Interviewer: The target is an HPr-rel-A system PqqD family protein from Dechloromonas.

Target sequence: MPEAIIFLQSTDLIFRVFEDEDLAVVYDPRNGNTHLFSIVAHELYQLLASAPATLQELKFSLFQRFSDDDQDMITAAVDAAFVQLQCADLIDIVAN

Starting nanobody, numbered sequentially: EVQLVESGGGLVQAGGSLRLSCVASGITDPNNYLAWYRQPPGNERDWVATIYGEYIFYADSVKGRFTVSRDNAKNTLYLQMNSLEPEDTATYYCWDRDNGIWGQGTLVTVSS

A model of the two together, with the target as the first chain:
Amino acid sequence: MPEAIIFLQSTDLIFRVFEDEDLAVVYDPRNGNTHLFSIVAHELYQLLASAPATLQELKFSLFQRFSDDDQDMITAAVDAAFVQLQCADLIDIVAN
Amino acid sequence: EVQLVESGGGLVQAGGSLRLSCVASGITDPNNYLAWYRQPPGNERDWVATIYGEYIFYADSVKGRFTVSRDNAKNTLYLQMNSLEPEDTATYYCWDRDNGIWGQGTLVTVSS
């Protein structure tokens, strides 16, 4: 069975990135909510804004971006970041 | 062997319409993931739209102007493009994710 595809619901979010604190403040104009995202969650958002992807494809892209880091650490960070996107109602997950 | 062949590209004036076709040979699963991508001159490929089983998704930049549809009897994916803008100028590709196959592309040029 094909792996589930992740689609971004909105590309209109406004980010202010604080690299020294490894986080971003996010304003969602759909509902006026503000979120605190990890830098990894911000990276996932940008990847999905470019094209739909599976979680495996997203992890692969981030492995290349953070190539000096332990893959287990990147996997954990991506899983946590994915939850942030889900809680913010930013993604749809579609399987057939 | 699965092959994808796009057609329908051409020169069109801004505000115009164009319909692209992608004939998919060798595909037997009516629910496979098919998508349109486009590559503007000098740029990378951008996702345009996906049809995946019953689900249809569009990039924000084309939503409301472009419509994807699928004719399983003809194994053909369509992209109806309305209200075309010069920024839509690109080579349009269809993609079968399940088989990992790209078409050769069809060029769309939108003049102002």
């Amino acid at each position: 069975m094909p792996e589930a595809i992740i689609f971004l619901q909105s590309t209109d979010l406004i980010f202010r990135v604080f690299e020294d604190e490894d986080l971003a403040v996010v304003y969602d104009p759909r509902n006026g909510n503000t979120h605190l995202f990890s830098i990894v969650a911000h990276e996932l958002y940008q990847l999905l804004a470019s094209a739909p992807a599976t979680l495996q494809e997203l992890k692969f892209s981030l492995f290349q971006r953070f190539s000096d880091d332990d893959q287990d650490m990147i996997t954990a960070a991506v899983d946590a970041a994915f939850v942030q996107l889900q809680c913010a109602d930013l993604i749809d997950i579609v399987a057939n | 062997e699965v092959q994808l062949v796009e057609s329908g590209g051409g020169l069109v004036q801004a505000g115009g319409s164009l319909r692209l076709s992608c004939v998919a040979s060798g595909i037997t699963d009516p629910n496979n993931y098919l998508a349109w991508y486009r590559q503007p001159p000098g740029n990378e490929r951008d996702w345009v739209a996906t049809i995946y089983g019953e689900y249809i998704f569009y990039a924000d930049s084309v939503k409301g102007r472009f419509t994807v549809s699928r004719d399983n009897a003809k194994n053909t994916l369509y992209l109806q493009m309305n209200s075309l803008e010069p920024e839509d100028t690109a080579t349009y590709y269809c993609w079968d994710r399940d088989n990992g196959i790209w078409g050769q592309g069809t060029l769309v040029t939108v003049s102002s």

Designer: Every structure and outcome here is computed, and no binding has been measured.

Interviewer: What happens with T50Q+F57W in the first round?

Designer: The pair is disfavored by the calculation. In the starting design, Thr50 and Phe57 of the binder's CDR2 both lie against target Phe7, and Phe57 also reaches target Asp92 and Val94. The variant has no reliable pose. Both replacements are larger, so crowding is possible, but neither can be blamed alone.

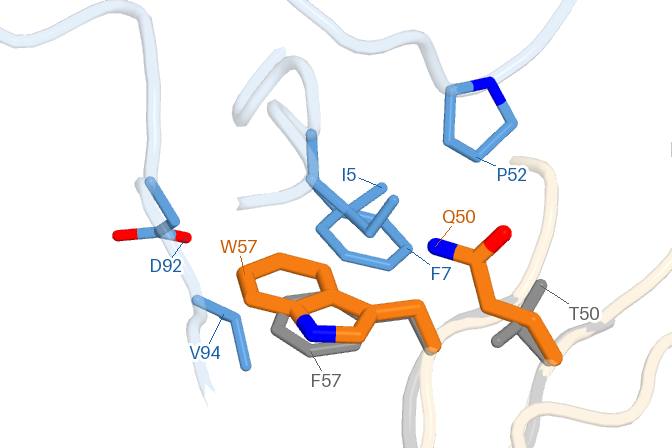
T50Q+F57W laid onto the parent's pose near target Phe7, Asp92 and Val94, with old side chains gray, new ones orange and target residues blue. Dashes in these pictures mark polar contacts in a single prediction; the text goes by what most predictions agree on, which may be fewer bonds.

Interviewer: And F57D alone?

Designer: It is a far better predicted binder and becomes the parent. Asp57 touches only target Phe7, but binder Tyr52 and Tyr55 now pack on that ring too, and Tyr55 gains a hydrogen bond to target Asp92. Framework Trp47 loses Phe7, and binder Asp60 loses its bond to the backbone of target Thr11. The smaller side chain may let CDR2 settle more closely around Phe7.

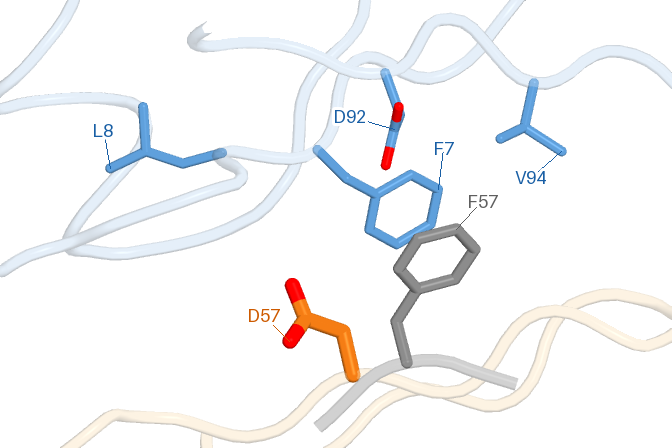
F57D beside target Phe7, Asp92 and Val94.

Interviewer: What about Y52P+Y55M?

Designer: The calculation strongly disfavors it. Binder Tyr52 covers the target's strand residues Ile5, Phe7, Val94 and Asn96, while Tyr55 covers Phe7, Asp92 and Val94. With both replaced, no dependable pose emerges. Methionine cannot reproduce the hydroxyl's bond to Asp92, and proline may distort the loop.

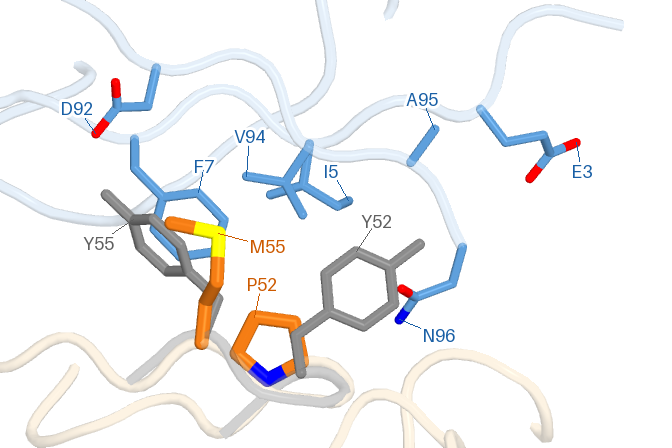
Y52P+Y55M on the parent's pose, near target Ile5, Phe7, Asp92 and Val94.

Interviewer: How does Y33W+G53D fare?

Designer: It is a much poorer predicted binder. Tyr33 in CDR1 rests on target Ile5, and binder Gly53 has no lasting contact. The variant's placement is uncertain. Tryptophan could be too bulky, or aspartate could be unwelcome on this acidic target.

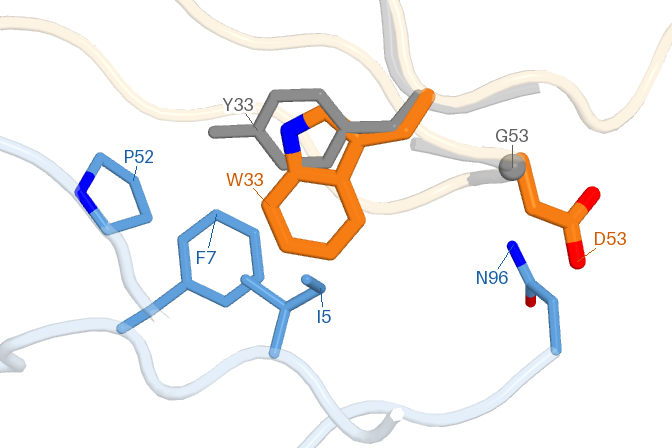
Y33W+G53D on the parent's pose, near target Ile5, Phe7 and Asn96.

Interviewer: What does Y55K do?

Designer: On this parent, it is heavily disfavored by the calculation. It removes the ring that lies on target Phe7 and Val94 and bonds to Asp92. Lysine could in principle pair with that aspartate, but no trustworthy pose appears, so the tyrosine seems important in this version of the loop.

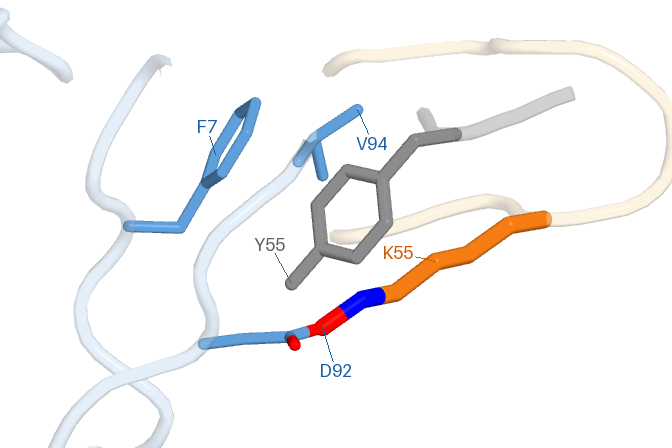
Y55K beside target Phe7, Asp92 and Val94.

Interviewer: And Y52S+Y55N?

Designer: That gives a far poorer predicted binder, with no settled pose. Two short polar side chains replace the rings covering target Phe7 and Val94, which probably leaves too little nonpolar surface against them.

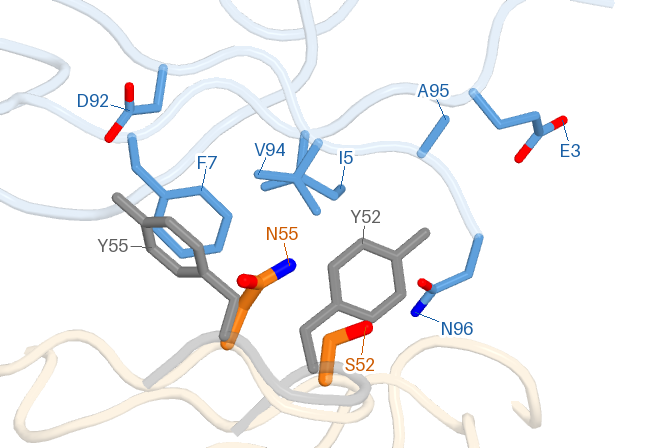
Y52S+Y55N on the parent's pose, near target Ile5, Phe7, Asp92 and Val94.

Interviewer: What about N32H, in CDR1?

Designer: The calculation disfavors it. Neither asparagine nor histidine holds a steady contact with the target, so the contacts don't explain the drop.

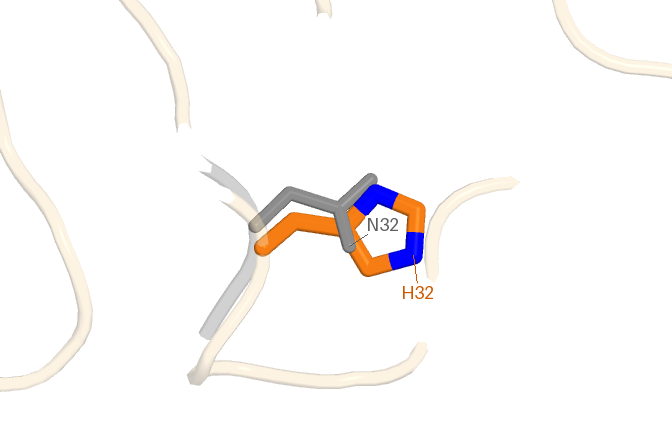
N32H, with no target residue near enough to draw.

Interviewer: How about E54D+D57F?

Designer: This is a much poorer predicted binder. Binder position 54 makes no consistent contact either way. Phe57 regains target Asp92 and Val94, and the old Trp47 and Asp60 contacts return, but both CDR2 tyrosines lose target Phe7 and Tyr55 loses its bond to Asp92. That mirrors the second round, pointing to Phe57, although E54D is not tested alone.

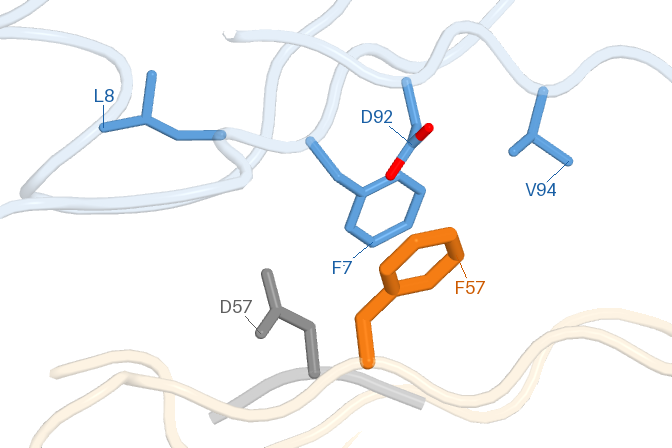
The D57F change beside target Phe7, Asp92 and Val94.

Interviewer: What happens in CDR3 with R97L?

Designer: It is strongly disfavored by the calculation. Binder Arg97 packs on target Ile5 and forms a salt bridge with Glu57 on a target helix. Leucine offers nonpolar surface but no charge, and the pose becomes unreliable. The salt bridge is likely an anchor.

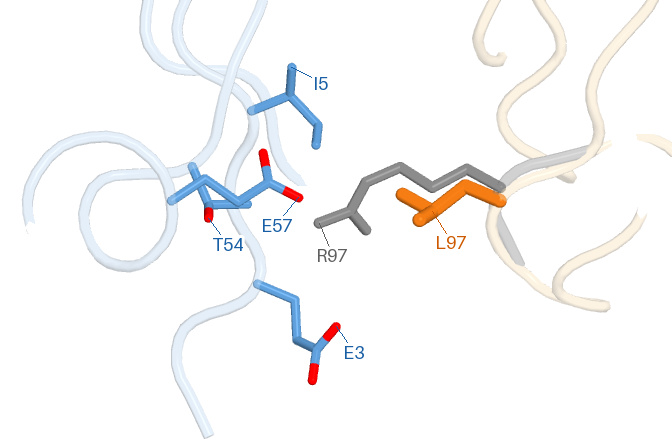
R97L on the parent's pose, near target Glu3, Ile5 and Glu57.

Interviewer: And N31Y+Y52P?

Designer: The result is a far poorer predicted binder that cannot be placed with confidence. Asn31 in CDR1 only grazes target Asn96, whereas binder Tyr52 spans four target residues. Both variants with Pro52 lose their pose, which casts suspicion on proline without isolating it.

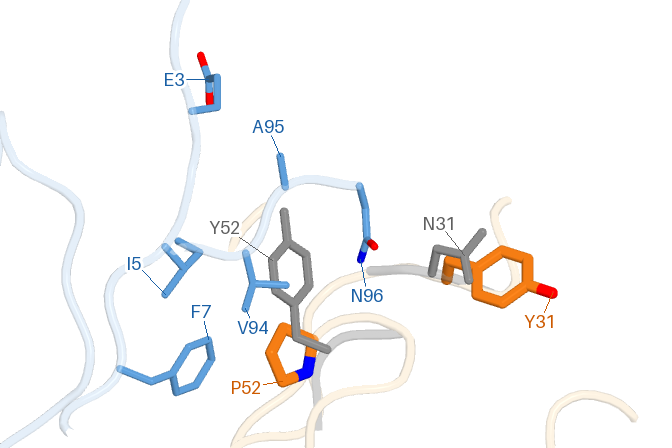
N31Y+Y52P on the parent's pose, near target Ile5, Phe7, Val94 and Asn96.

Interviewer: What of N31D+Y52I at the same positions?

Designer: The calculation disfavors it by a wide margin, again without a dependable pose. Isoleucine keeps binder position 52 nonpolar, while Asp31 adds negative charge near target Asn96, at the tail of an acidic protein. Either change, or their combination in this parent, could be responsible.

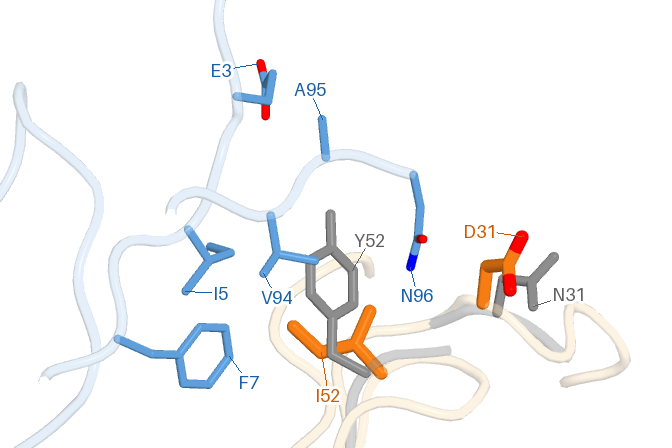
N31D+Y52I on the parent's pose, near target Ile5, Phe7, Val94 and Asn96.

Interviewer: How does Y33W+R97H turn out?

Designer: It is a much poorer predicted binder, and its position on the target is unresolved. Both original side chains touch target Ile5. Histidine is shorter than arginine and mostly uncharged, so it is unlikely to keep the bridge to target Glu57. Tryptophan's share is unclear.

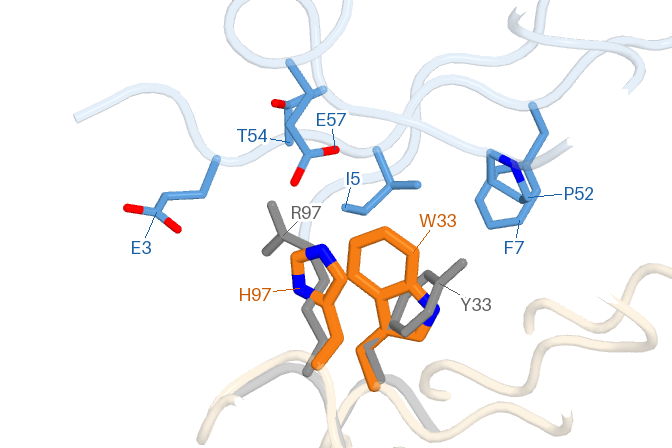
Y33W+R97H on the parent's pose, near target Glu3, Ile5 and Glu57.

Interviewer: What about G53Q+Y55L?

Designer: The calculation favors it, and it becomes the parent. Where glycine had no stable contact, binder Gln53 hydrogen-bonds to the backbone of target Ala95. Leu55 keeps target Phe7 but gives up Asp92 and Val94, and binder Tyr52 loses target Asn96. The new bond may outweigh those losses, though the changes aren't separated.

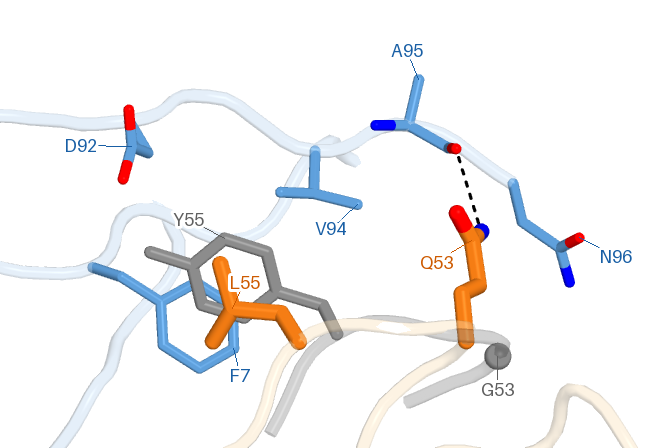
G53Q+Y55L beside target Phe7, Asp92, Val94 and Ala95.

Interviewer: And L55K+D98N?

Designer: This is a better predicted binder, so both changes carry forward. Leu55 touched only target Phe7. Lys55 lays its chain along Phe7 and Val94 and forms a salt bridge with target Asp92. In CDR3, Asp98 brushed target Asn96, and Asn98 has no steady contact but removes a negative charge. Lysine at 55 was disfavored in round five, so it seems to need support, perhaps from Gln53 or Asn98.

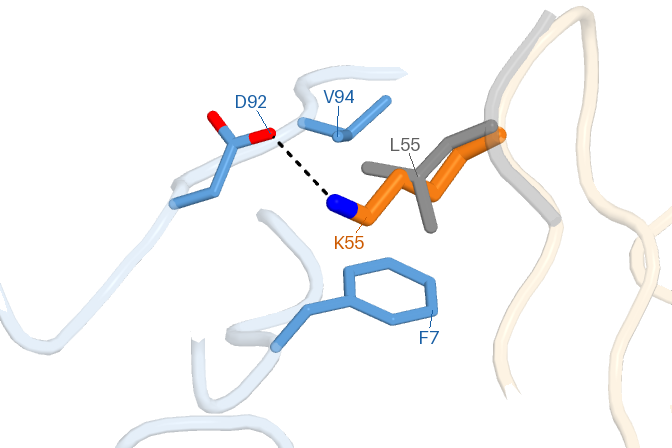
The L55K change beside target Phe7, Asp92 and Val94.

Interviewer: What does I56L do?

Designer: It is about equal as a predicted binder, and the parent stays. Neither side chain at this CDR2 position holds on to the target, which fits a neutral swap.

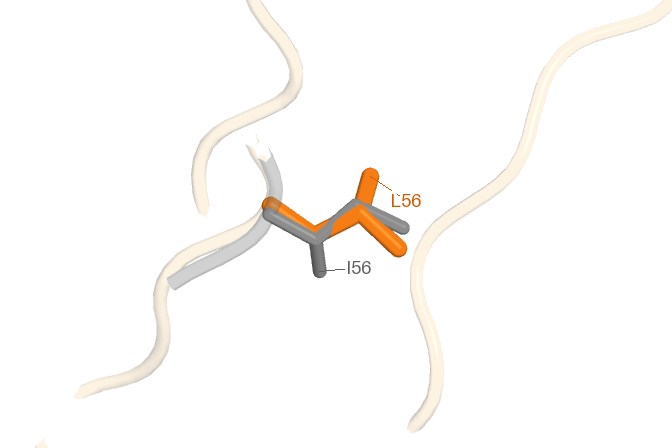
I56L, with no target residue within drawing range.

Interviewer: How about Y52I+G100D?

Designer: The pair is favored by the calculation and becomes the parent. Binder Ile52 keeps target Phe7 and Val94 and trades Ile5 for Asn96. Position 100 in CDR3 has no regular contact before or after. Elsewhere, binder Arg97 gains a second salt bridge, to target Glu3, and binder Asn98 hydrogen-bonds to target Asn96. Neither change can take sole credit, but round eleven evidently did not rule out isoleucine.

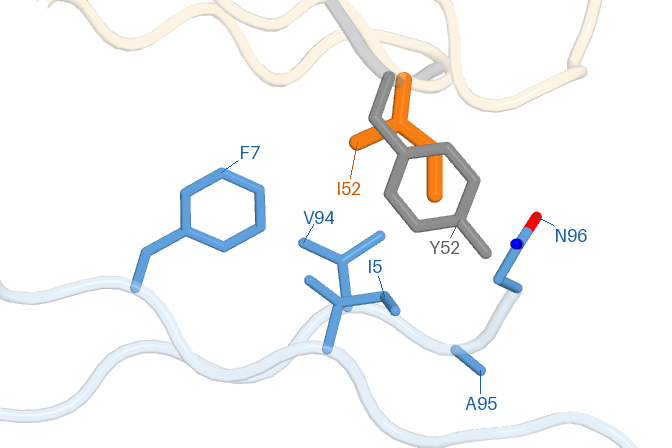
The Y52I change beside target Ile5, Phe7, Val94 and Asn96.

Interviewer: And Y33F+N98D?

Designer: That is a far poorer predicted binder, with no reliable pose. Phe33 lacks the hydroxyl of the tyrosine resting on target Ile5, and Asp98 puts a charge where asparagine bonded to target Asn96. Earlier parents held a pose with Asp98, so the hydroxyl or the changed surroundings may matter.

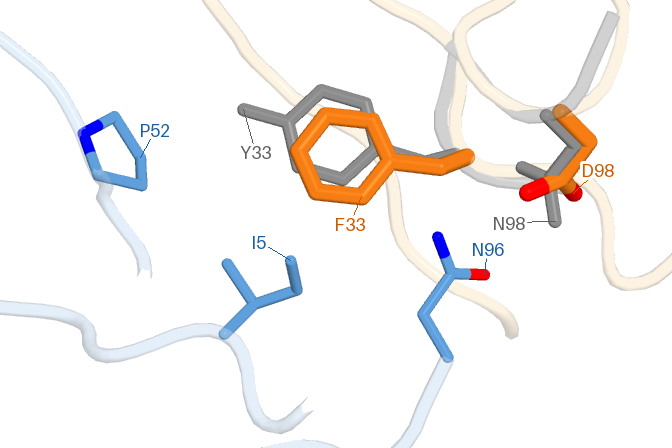
Y33F+N98D on the parent's pose, near target Ile5, Pro52 and Asn96.

Interviewer: Which design is best overall?

Designer: The one from round sixteen, carrying Y52I+G53Q+Y55K+F57D+D98N+G100D. It is a far better predicted binder than the start, with a confidently modelled interface.

Its sequence: EVQLVESGGGLVQAGGSLRLSCVASGITDPNNYLAWYRQPPGNERDWVATIIQEKIDYADSVKGRFTVSRDNAKNTLYLQMNSLEPEDTATYYCWDRNNDIWGQGTLVTVSS

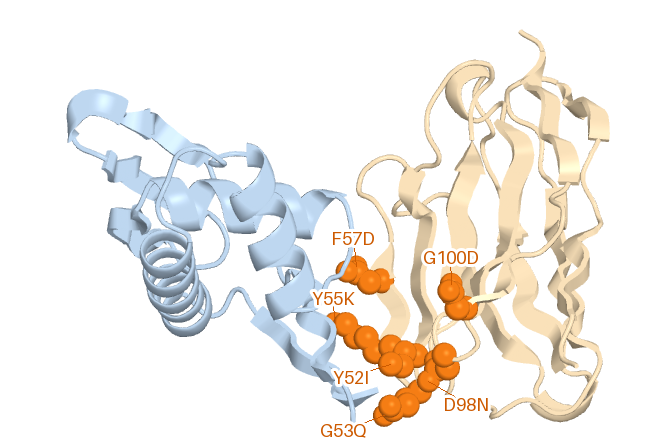
The final complex, with the target pale blue, the binder pale orange and side chains that differ from the start as orange spheres.

Interviewer: What does this target want from a binder?

Designer: The predictions favor nonpolar packing on the target's strands at Ile5, Phe7 and Val94, with charged and polar partners around it. In the binder's CDR2, that means isoleucine or tyrosine at 52, a small aspartate at 57 and Thr50 retained, with Gln53 reaching the backbone of target Ala95. Position 55 should pack on Phe7 and preferably engage target Asp92, as tyrosine does or, in the later loop, lysine.

Outside CDR2, the predictions favor Tyr33 on target Ile5, the long, positive Arg97 bridging target Glu3 and Glu57, and neutral Asn98 facing target Asn96. In the framework, Trp47 rests on target Ser50, Ala51 and Pro52, and Asp60 bonds to target Thr11, though neither is varied.

They argue against a large ring at binder position 57 and against losing Arg97. Less certainly, since these changes come only in pairs, they disfavor replacing Tyr33, proline at 52, and short polar residues at both 52 and 55.